# Antibody substitutions against a DUF2849 protein

The target is a DUF2849 domain-containing protein from Nannocystaceae.

Target sequence, possibly one domain of the protein: MSLWMITGSSTDDGAPIYLQADGCWSRRVVDGEVLDDHERRDERLALARSGERQVCDPYPIEVLRGAGGEPRPRSLKQRIRAQGPTVPLVADRPRPGSRLEGPAARSA

Starting antibody Fv, numbered sequentially along each chain: VH: EVQLVQSGAEVKKPGESLKISCKGSGYTFTSSMIGWVRQMPGKGLEWMGFIFPSSGFTNYAPSFQGQVTISADKSISTAYLQWSSLKASDTAMYYCARKNKEAIDQSLASWGQGTLVTVSS VL: DIQMTQSPSSLSASVGDRVTITCRASQSVNNYLAWYQQKPGKAPKLLIYAASSLQSGVPSRFSGSGSGTDFTLTISSLQPEDFATYYCQQAYYAPGTFGQGTKVEIK

Modelled complex:
């Protein structure tokens, strides 16, 4: 069964953001709402495209569940996008508060 | 075959209420958004709003917010468009339409035949 | 709201002519642009979605192109059944927004 999540770019700084179940956005893909029904996916997308302008160009991406149940983007492009410039390419962990402590992000 | 069958033409006076219907068949009614589109005589198409019948989530174009109510009864596969107090300017053809399932957008693939509403002063 | 402007408002053409209709959005709608055909007394019919995707059952003489703000519907060789009014719709933002229409008449 295909699983989905709504993503887009923050209107503030262009960073990747992910729609949460409560209608708020998170910079962490692990916080995004996992959608297992294409009608729910379409509804969440319509909400993202109809309301507040917190997001630019919202669109659905396919996700998988990891061994620990965490959502992960199916495509490599979306996995790299979710990691951001301040986290390692092969690790998907939350950023500490507002401080940057991690190594330089890898692209590609 | 997907079909949307709308209720028949209405002739009303200003101030009267009205509820027109759009019954879906040939598909799972709760599987798709239903949109409502107005066409005033001799004019173009105007998006009014939509409903996702499964959840009841609705959205209205700004000029229709507070002017109409969009609803659905999923037990009888029917969407509704409703006015509490009609005006002469509500005279128009009203279409319901089902979201294009091949797209991740608001395009409308299956259309009802339309309901002509005439409000005469 | 997103303003959708169609050009021309009307045109006259002969069977066999190439017809081009344009649609401009007041801001980018990516590629989420649909085209509809409407004949008198009938509901609109979806022709093109996502700027260039042909709806099932629509003749291949219809094509769409464009992205962002500028879009084009082309009928490569006009047929008698193609005399109608054509509407574009931005289908990205809720609420969707239609252009004012382009009437295609026989010359």
């Amino acid at each position: 069964m295909s699983l989905w999540m709504i993503t887009g770019s923050s209107t503030d700084d262009g960073a990747p953001i992910y729609l949460q179940a409560d209608g708020c956005w998170s910079r962490r893909v692990v916080d995004g709402e996992v959608l297992d029904d294409h009608e729910r996916r379409d509804e969440r997308l319509a909400l993202a495209r109809s309301g507040e302008r917190q997001v630019c160009d919202p669109y659905p991406i396919e996700v998988l569940r990891g061994a620990g149940g965490e959502p992960r983007p199916r495509s490599l492009k979306q996995r790299i996008r979710a990691q951001g410039p301040t986290v390692p390419l092969v690790a998907d962990r939350p950023r500490p508060g507002s401080r940057l402590e991690g190594p330089a992000a890898r692209s590609a | 075959e997907v079909q949307l069958v709308q209720s028949g033409a209405e002739v009303k006076k200003p101030g009267e209420s009205l509820k027109i219907s759009c019954k879906g068949s040939g598909y799972t009614f709760t599987s798709s958004m239903i949109g409502w589109v107005r066409q005033m005589p001799g004019k173009g198409l105007e998006w009014m709003g939509f409903i996702f019948p499964s959840s009841g989530f609705t959205n209205y174009a700004p000029s229709f917010q507070g002017q109409v109510t969009i609803s659905a009864d999923k037990s009888i596969s029917t969407a509704y468009l409703q006015w509490s107090s009609l005006k002469a300017s509500d005279t128009a053809m009203y279409y319901c339409a089902r979201k294009n399932k091949e797209a991740i957008d608001q395009s409308l693939a299956s259309w009802g035949q339309g309901t002509l509403v005439t409000v005469s002063s | 709201d997103i303003q959708m402007t169609q050009s021309p408002s009307s045109l006259s053409a002969s069977v066999g002519d190439r017809v081009t209709i344009t649609c401009r959005a007041s801001q980018s709608v990516n590629n989420y642009l649909a085209w509809y055909q409407q004949k008198p007394g009938k509901a609109p019919k979806l022709l093109i979605y996502a700027a260039s995707s042909l709806q099932s059952g629509v003749p291949s003489r219809f094509s769409g192109s464009g992205s962002g703000t500028d879009f084009t519907l082309t009928i490569s060789s006009l047929q008698p059944e193609d005399f109608a009014t054509y509407y574009c719709q931005q289908a990205y933002y809720a609420p969707g927004t239609f252009g004012q229409g382009t009437k295609v008449e026989i010359k």

All structures and binding changes here are computed predictions, with nothing measured in the lab.

## H:T30K

Would ordering H:T30K give us a better binder than the starting design? No, the prediction is an equivalent binder.

H:Thr30 sits in CDR-H1 and only grazes Glu39, on a helix of the target. (Antibody residues carry H: or L: for the heavy or light chain, and target residues have no prefix.) Lysine could in principle pair with that glutamate, but it stays just as marginal. We keep the starting design.

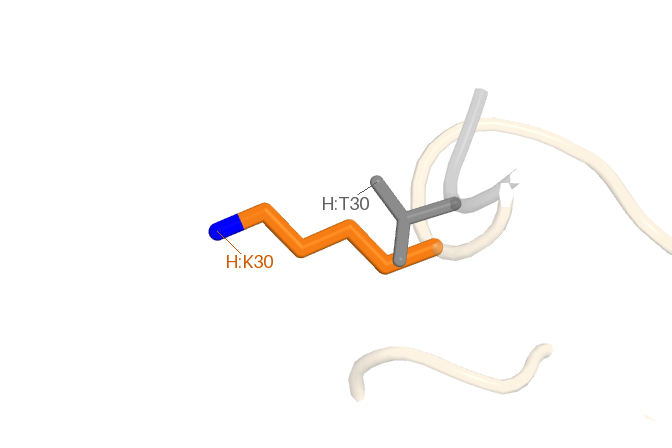
H:T30K, with the old side chain in gray and the new one in orange; target residues, blue in these close-ups, are too distant to appear here. In every panel, a dashed line is a polar contact in that particular model; the discussion ignores those that don't recur across predictions.

## H:S31Q

Is the H:S31Q variant better, worse or the same at binding the target? About the same, as modelled.

H:Ser31 rests against Glu39, whereas the longer glutamine hardly meets it. Loosening this contact has no clear cost, which suggests that little depends on it. The serine stays.

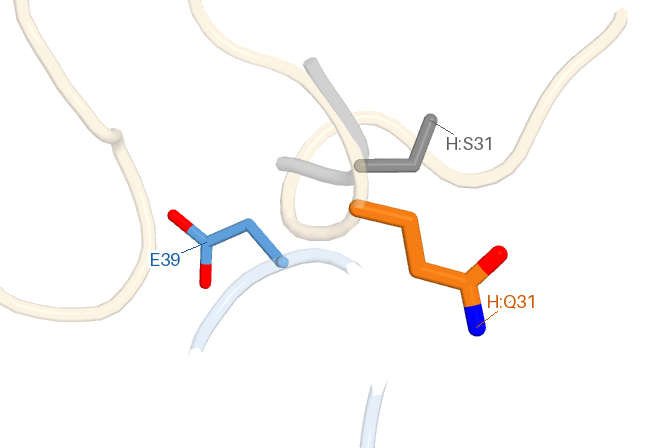
H:S31Q beside the target's Glu39.

## H:I104R

Say we engineer H:I104R into the binder: gain, loss or no real change? A large predicted loss.

H:Ile104, in CDR-H3, lies against Pro60 on a target strand and hydrogen bonds to Arg49 through its backbone. With arginine, the complex has no reliable modelled arrangement. A plausible reason is that a positive charge suits this spot poorly, since Pro60 is nonpolar and Arg49 is positive itself. We drop the variant.

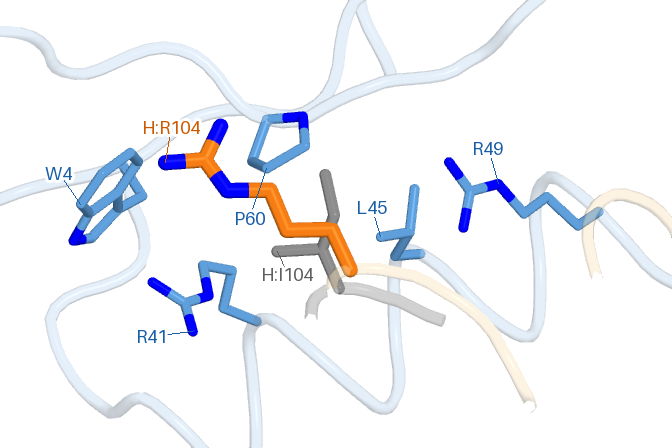
H:I104R among the target's Trp4, Arg41, Leu45, Arg49 and Pro60.

## H:S31N, L:Y32N and L:Y92V

What is the verdict on H:S31N, L:Y32N and L:Y92V together? Detrimental, in the prediction.

H:Asn31 leans on Glu39 just as serine did, but the light chain changes much more. L:Tyr32, in CDR-L1, lay against Arg49 and hydrogen bonded to it, while asparagine makes no lasting contact. L:Tyr92, in CDR-L3, also pressed on Arg49 and hydrogen bonded to Asp57 in a target loop, while valine only brushes Arg49.

The binder shifts, losing the contacts of H:Phe57 with Glu43, the H:Ile104 backbone with Arg49, and L:Ala94 with Ser50. Aromatic rings make good partners for arginine's flat, charged tip, so removing the tyrosines is the likely cause, though no substitution is isolated here. None is kept.

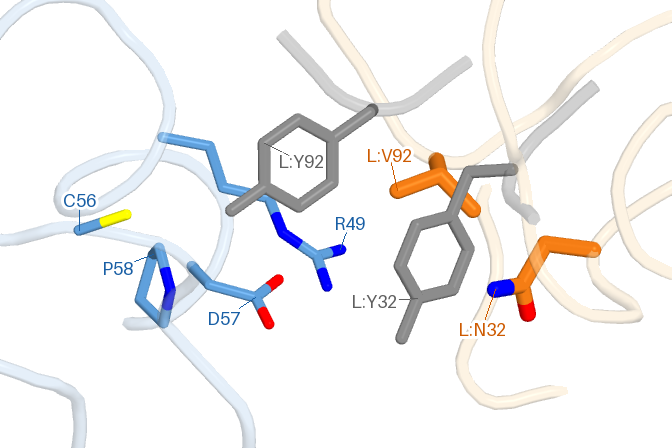
L:Y92V and L:Y32N with the target's Arg49, Cys56, Asp57 and Pro58.

## H:F57V, L:N30K and L:Y92E

Would combining H:F57V, L:N30K and L:Y92E give us a better binder? No, it is expected to be far worse.

In the starting design, H:Phe57 of CDR-H2 covers Glu43 and Leu47, L:Asn30 hydrogen bonds to Asp57, and L:Tyr92 bridges Arg49 and Asp57. On paper, lysine could pair with Asp57 and glutamate with Arg49, yet the variant cannot be placed on the target with confidence. The new charges may fail to make up for the lost rings, but the blame cannot be divided. The starting design stands.

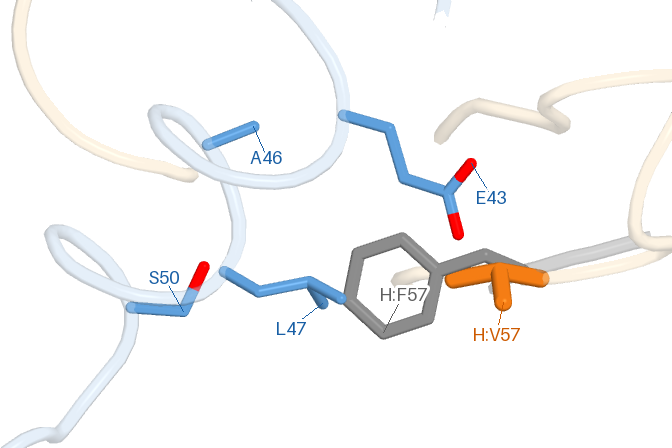
H:F57V facing the target's Glu43, Ala46, Leu47 and Ser50.

## H:F52L

Is H:F52L better, worse or the same compared with the best design so far? Much worse, by prediction.

H:Phe52, in CDR-H2, lies across Asp42, Glu43 and Ala46 on the helix. Leucine is also hydrophobic, yet this substitution alone leaves the binding arrangement uncertain. Alanine's small side chain probably leaves a shallow surface that a broad, flat ring covers better than a branched chain does. We keep phenylalanine.

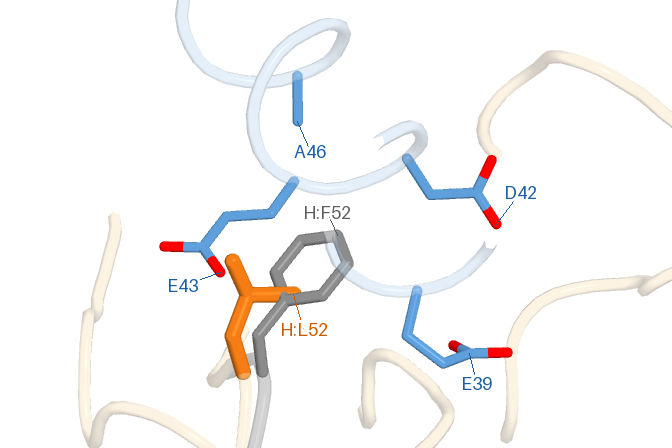
H:F52L laid onto the earlier pose, with the target's Glu39, Asp42, Glu43 and Ala46.

## H:S31W

If we build in H:S31W, does binding gain, lose or hold steady? No real change is predicted.

For all its size, tryptophan only skims Glu39, where serine sat against it. With glutamine also neutral, this looks like an edge position that has room for bulk but no use for it. We leave it as serine.

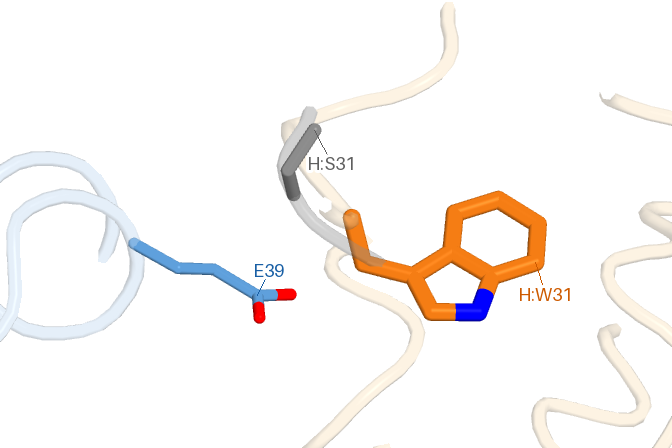
H:S31W near the target's Glu39.

## H:T30N

How does H:T30N fare? It is neutral in the computed comparison.

Asparagine gives up threonine's faint contact with Glu39, while H:Ser54 in CDR-H2 picks up a hydrogen bond to that glutamate. The new bond brings no clear benefit, perhaps because water competes well for polar groups at the rim of an interface. The variant is set aside.

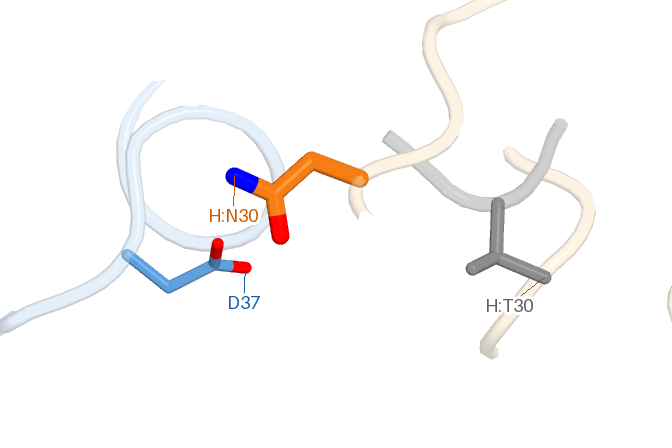
H:T30N with the target's Asp37, the old binder laid onto the new pose.

## H:S32N

Would ordering H:S32N improve on what we have? No, we should expect an equivalent binder.

Both serine and asparagine at this CDR-H1 position sit at the limit of contact with Glu39. The hydrogen bond from H:Ser54 to Glu39 appears again, still without a clear effect. We stay with the starting design.

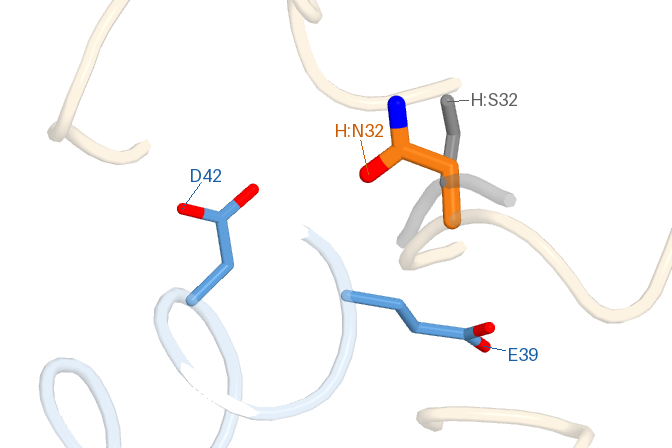
H:S32N alongside the target's Glu39 and Asp42.

## L:Y93K

Does L:Y93K bind better than, worse than or the same as the best design so far? Far better, according to the prediction.

L:Tyr93, in CDR-L3, scarcely reaches Arg49. Lysine settles against it, while neighboring L:Ala94 loses its contact with Ser50. Lysine and arginine are both positive, so this cannot be a salt bridge. The slender, flexible chain may fit alongside Arg49 where the ring could not, although the contacts do not fully explain so large a gain. This variant becomes the best design so far.

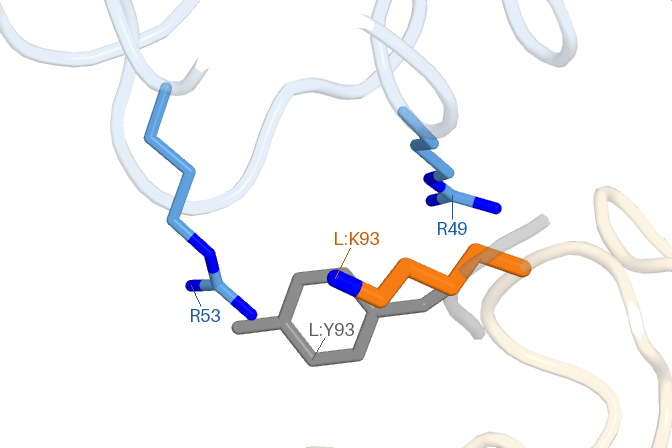
L:Y93K with the target's Arg49 and Arg53.

## H:T30K on the L:Y93K background

Say we now add H:T30K: gain, loss or no real change? No real change in modelled binding.

As before, threonine and lysine each make only glancing contact with Glu39. The altered light chain has not given this position a role, and we carry forward L:Y93K alone.

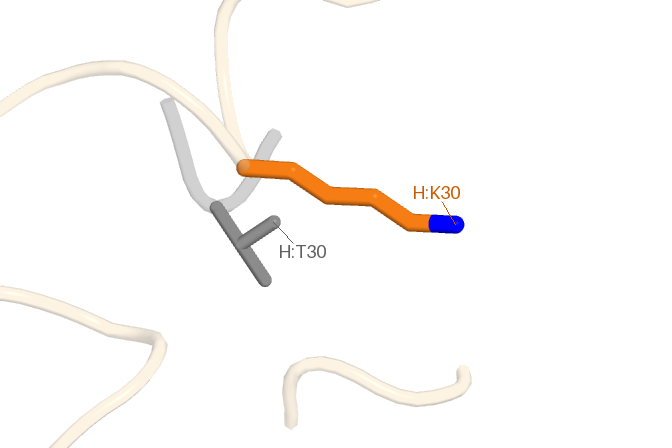
H:T30K with the old binder laid onto the new pose and no target residue near enough to draw.

## H:I104F

What is the verdict on H:I104F? It is predicted to be beneficial.

Phenylalanine retains isoleucine's contact with Pro60 and the backbone hydrogen bond to Arg49, and it also reaches Trp4 and Arg41. The larger ring appears to fill the space between the target's helix and strands more completely. Tryptophan, proline and the hydrocarbon stem of arginine all offer surfaces that suit an aromatic group, which also fits the poor showing of a charged side chain here. H:I104F joins L:Y93K in the best design so far.

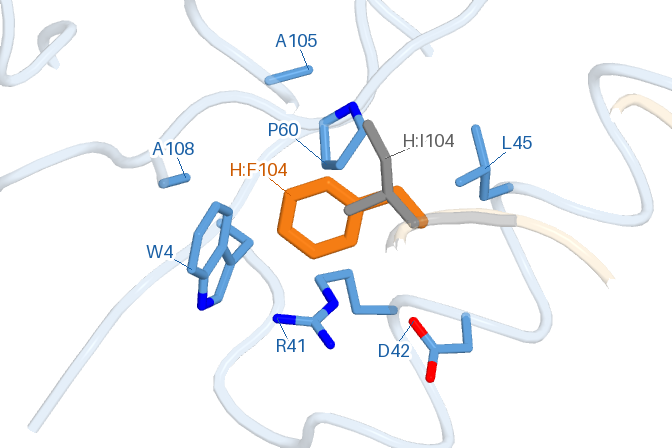
H:I104F with the target's Trp4, Arg41, Asp42, Leu45 and Pro60, the old binder laid onto the new pose.

## H:T30K, H:Q106L and H:A109G

Would H:T30K, H:Q106L and H:A109G together give us a better binder? Yes, the predicted binding improves.

None of the new side chains holds a steady contact with the target. H:Thr30 had grazed Glu39, H:Gln106 had grazed Ala46, and H:Ala109 had no lasting contact to lose. H:Ser54 gains its hydrogen bond to Glu39, but that also happened in neutral variants, so the contacts leave the gain unexplained.

Since H:T30K was neutral alone, the CDR-H3 substitutions at 106 and 109 may be adjusting the loop's shape, but neither is tested separately. All three are carried forward.

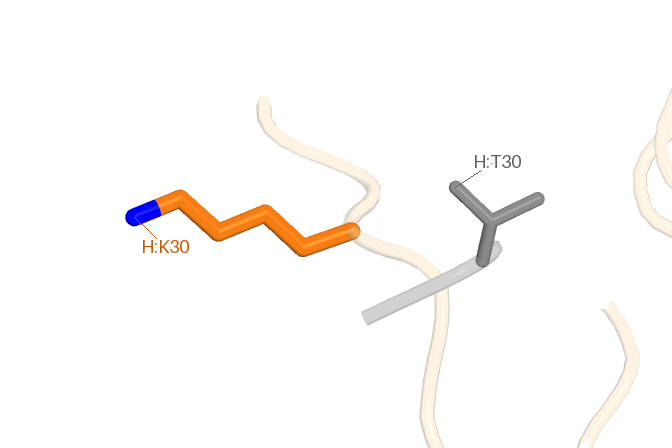
H:T30K with the old binder laid onto the new pose, too far from the target for any of its residues to be drawn.

## L:Y92S

Is L:Y92S better, worse or the same next to the best design so far? Its predicted binding is far worse.

In the current design, L:Tyr92 lies against Arg49, though it no longer shows hydrogen bonds to Asp57. Serine keeps a hydroxyl but hardly reaches the arginine. This single substitution points to the ring as the useful part, consistent with the losses in the combinations containing valine or glutamate here. Tyrosine stays.

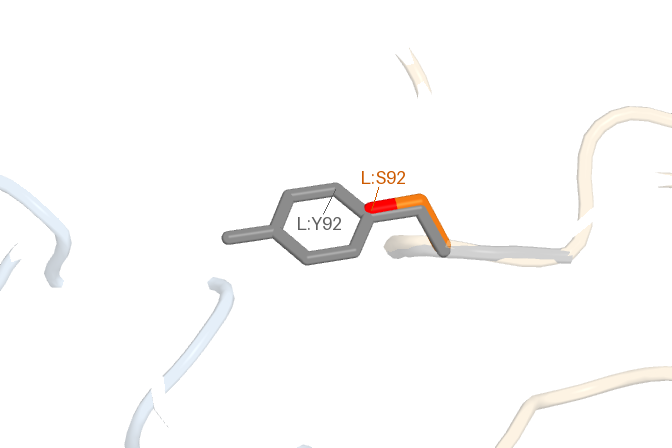
L:Y92S with the old binder laid onto the new pose and no target residue within drawing range.

## H:F52L, H:F57L and H:F104L

Suppose we introduce H:F52L, H:F57L and H:F104L at once: gain, loss or no real change? The prediction is a heavy loss.

These rings cover much of the heavy chain's footprint: H:Phe52 on Asp42, Glu43 and Ala46, H:Phe57 on Glu43 and Leu47, and H:Phe104 on Trp4, Arg41 and Pro60. With leucines, no dependable complex emerges. H:F52L was already very damaging alone, so we learn little about the other two positions. We keep the phenylalanines.

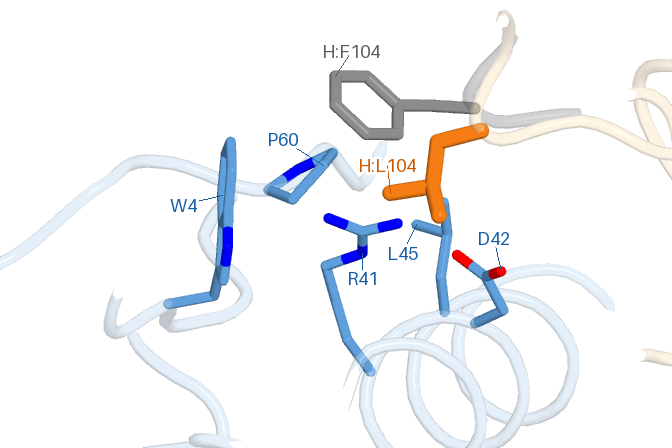
H:F104L laid onto the earlier pose, among the target's Trp4, Arg41, Asp42, Leu45 and Pro60.

## H:S55N

How does H:S55N come out? Detrimental, as computed.

H:Ser55, in CDR-H2, hydrogen bonds to Glu43, and so does the asparagine that replaces it. The contacts therefore do not explain the loss, though the larger amide may fit less comfortably in the loop. Serine is retained.

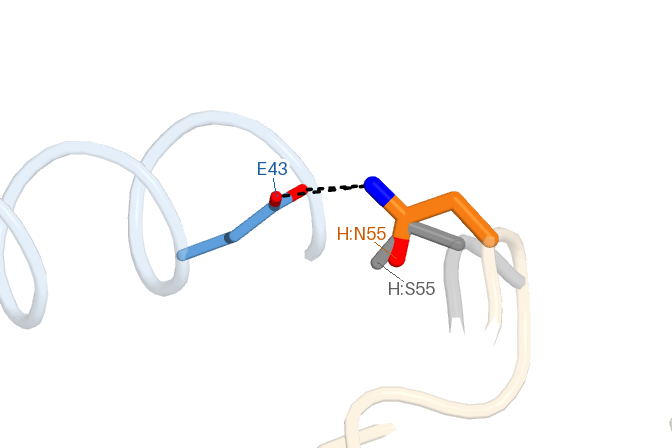
H:S55N with the target's Glu43.

## H:S32N, L:N30S and L:K93M

Would ordering H:S32N, L:N30S and L:K93M get us a better binder? No, a worse one is predicted.

H:Asn32 forms a hydrogen bond to Asp42, where serine only brushed Glu39. L:Ser30 loses the hydrogen bond that asparagine made to Asp57, and L:Met93 lies against Arg49 much as lysine did. H:S32N was neutral earlier, so suspicion falls on the light chain. The lost bond, lysine's missing charge or both could be responsible. We keep none of these substitutions.

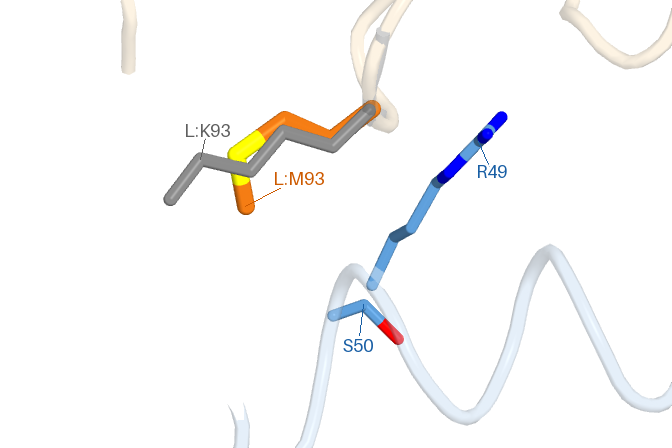
L:K93M beside the target's Arg49 and Ser50.

## The resulting design

The best design overall carries H:T30K, H:I104F, H:Q106L, H:A109G and L:Y93K. It is predicted to bind far better than the starting antibody, with a confidently modelled interface.

Its sequence is: VH: EVQLVQSGAEVKKPGESLKISCKGSGYTFKSSMIGWVRQMPGKGLEWMGFIFPSSGFTNYAPSFQGQVTISADKSISTAYLQWSSLKASDTAMYYCARKNKEAFDLSLGSWGQGTLVTVSS VL: DIQMTQSPSSLSASVGDRVTITCRASQSVNNYLAWYQQKPGKAPKLLIYAASSLQSGVPSRFSGSGSGTDFTLTISSLQPEDFATYYCQQAYKAPGTFGQGTKVEIK

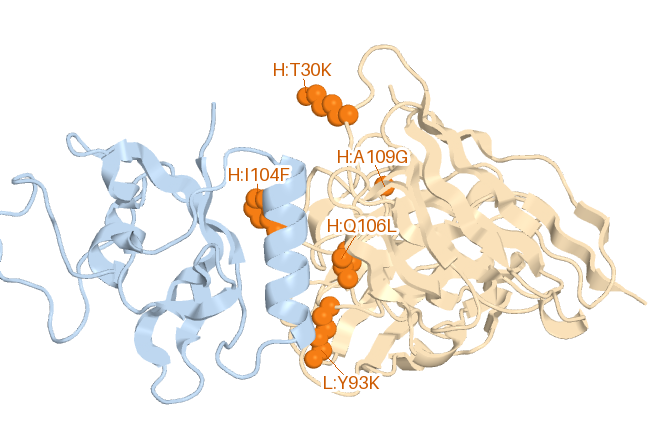
The final complex, with the target in pale blue, the binder in pale orange and side chains that differ from the start as orange spheres.

## What this target wants from a binder

The predictions favor aromatic coverage of the helix running from Glu39 to Arg49. H:Phe52 should stay over Asp42, Glu43 and Ala46, and phenylalanine is preferred to isoleucine at H:104, where it reaches Trp4, Arg41 and Pro60. H:Phe57, on Glu43 and Leu47, looks worth keeping, although it was only changed in combinations.

They also favor surrounding Arg49, with tyrosine at L:92, lysine at L:93 and a backbone hydrogen bond from H:104. L:Tyr32 completes that group, but was never tested alone.

Among the polar contacts, serine is preferred to asparagine at H:55, opposite Glu43. L:Asn30 probably helps at Asp57, and H:Lys99 makes a salt bridge to Asp42 that no variant tested. H:30 to H:32 tolerate the single substitutions tried but gain nothing from them, and the predicted benefit of H:Leu106 and H:Gly109 is seen only together with H:Lys30.

The changes to avoid, on these predictions, are leucine at H:52, arginine at H:104 and a small side chain at L:92. Trading a well-seated ring for a seemingly complementary charge also looks risky on this surface.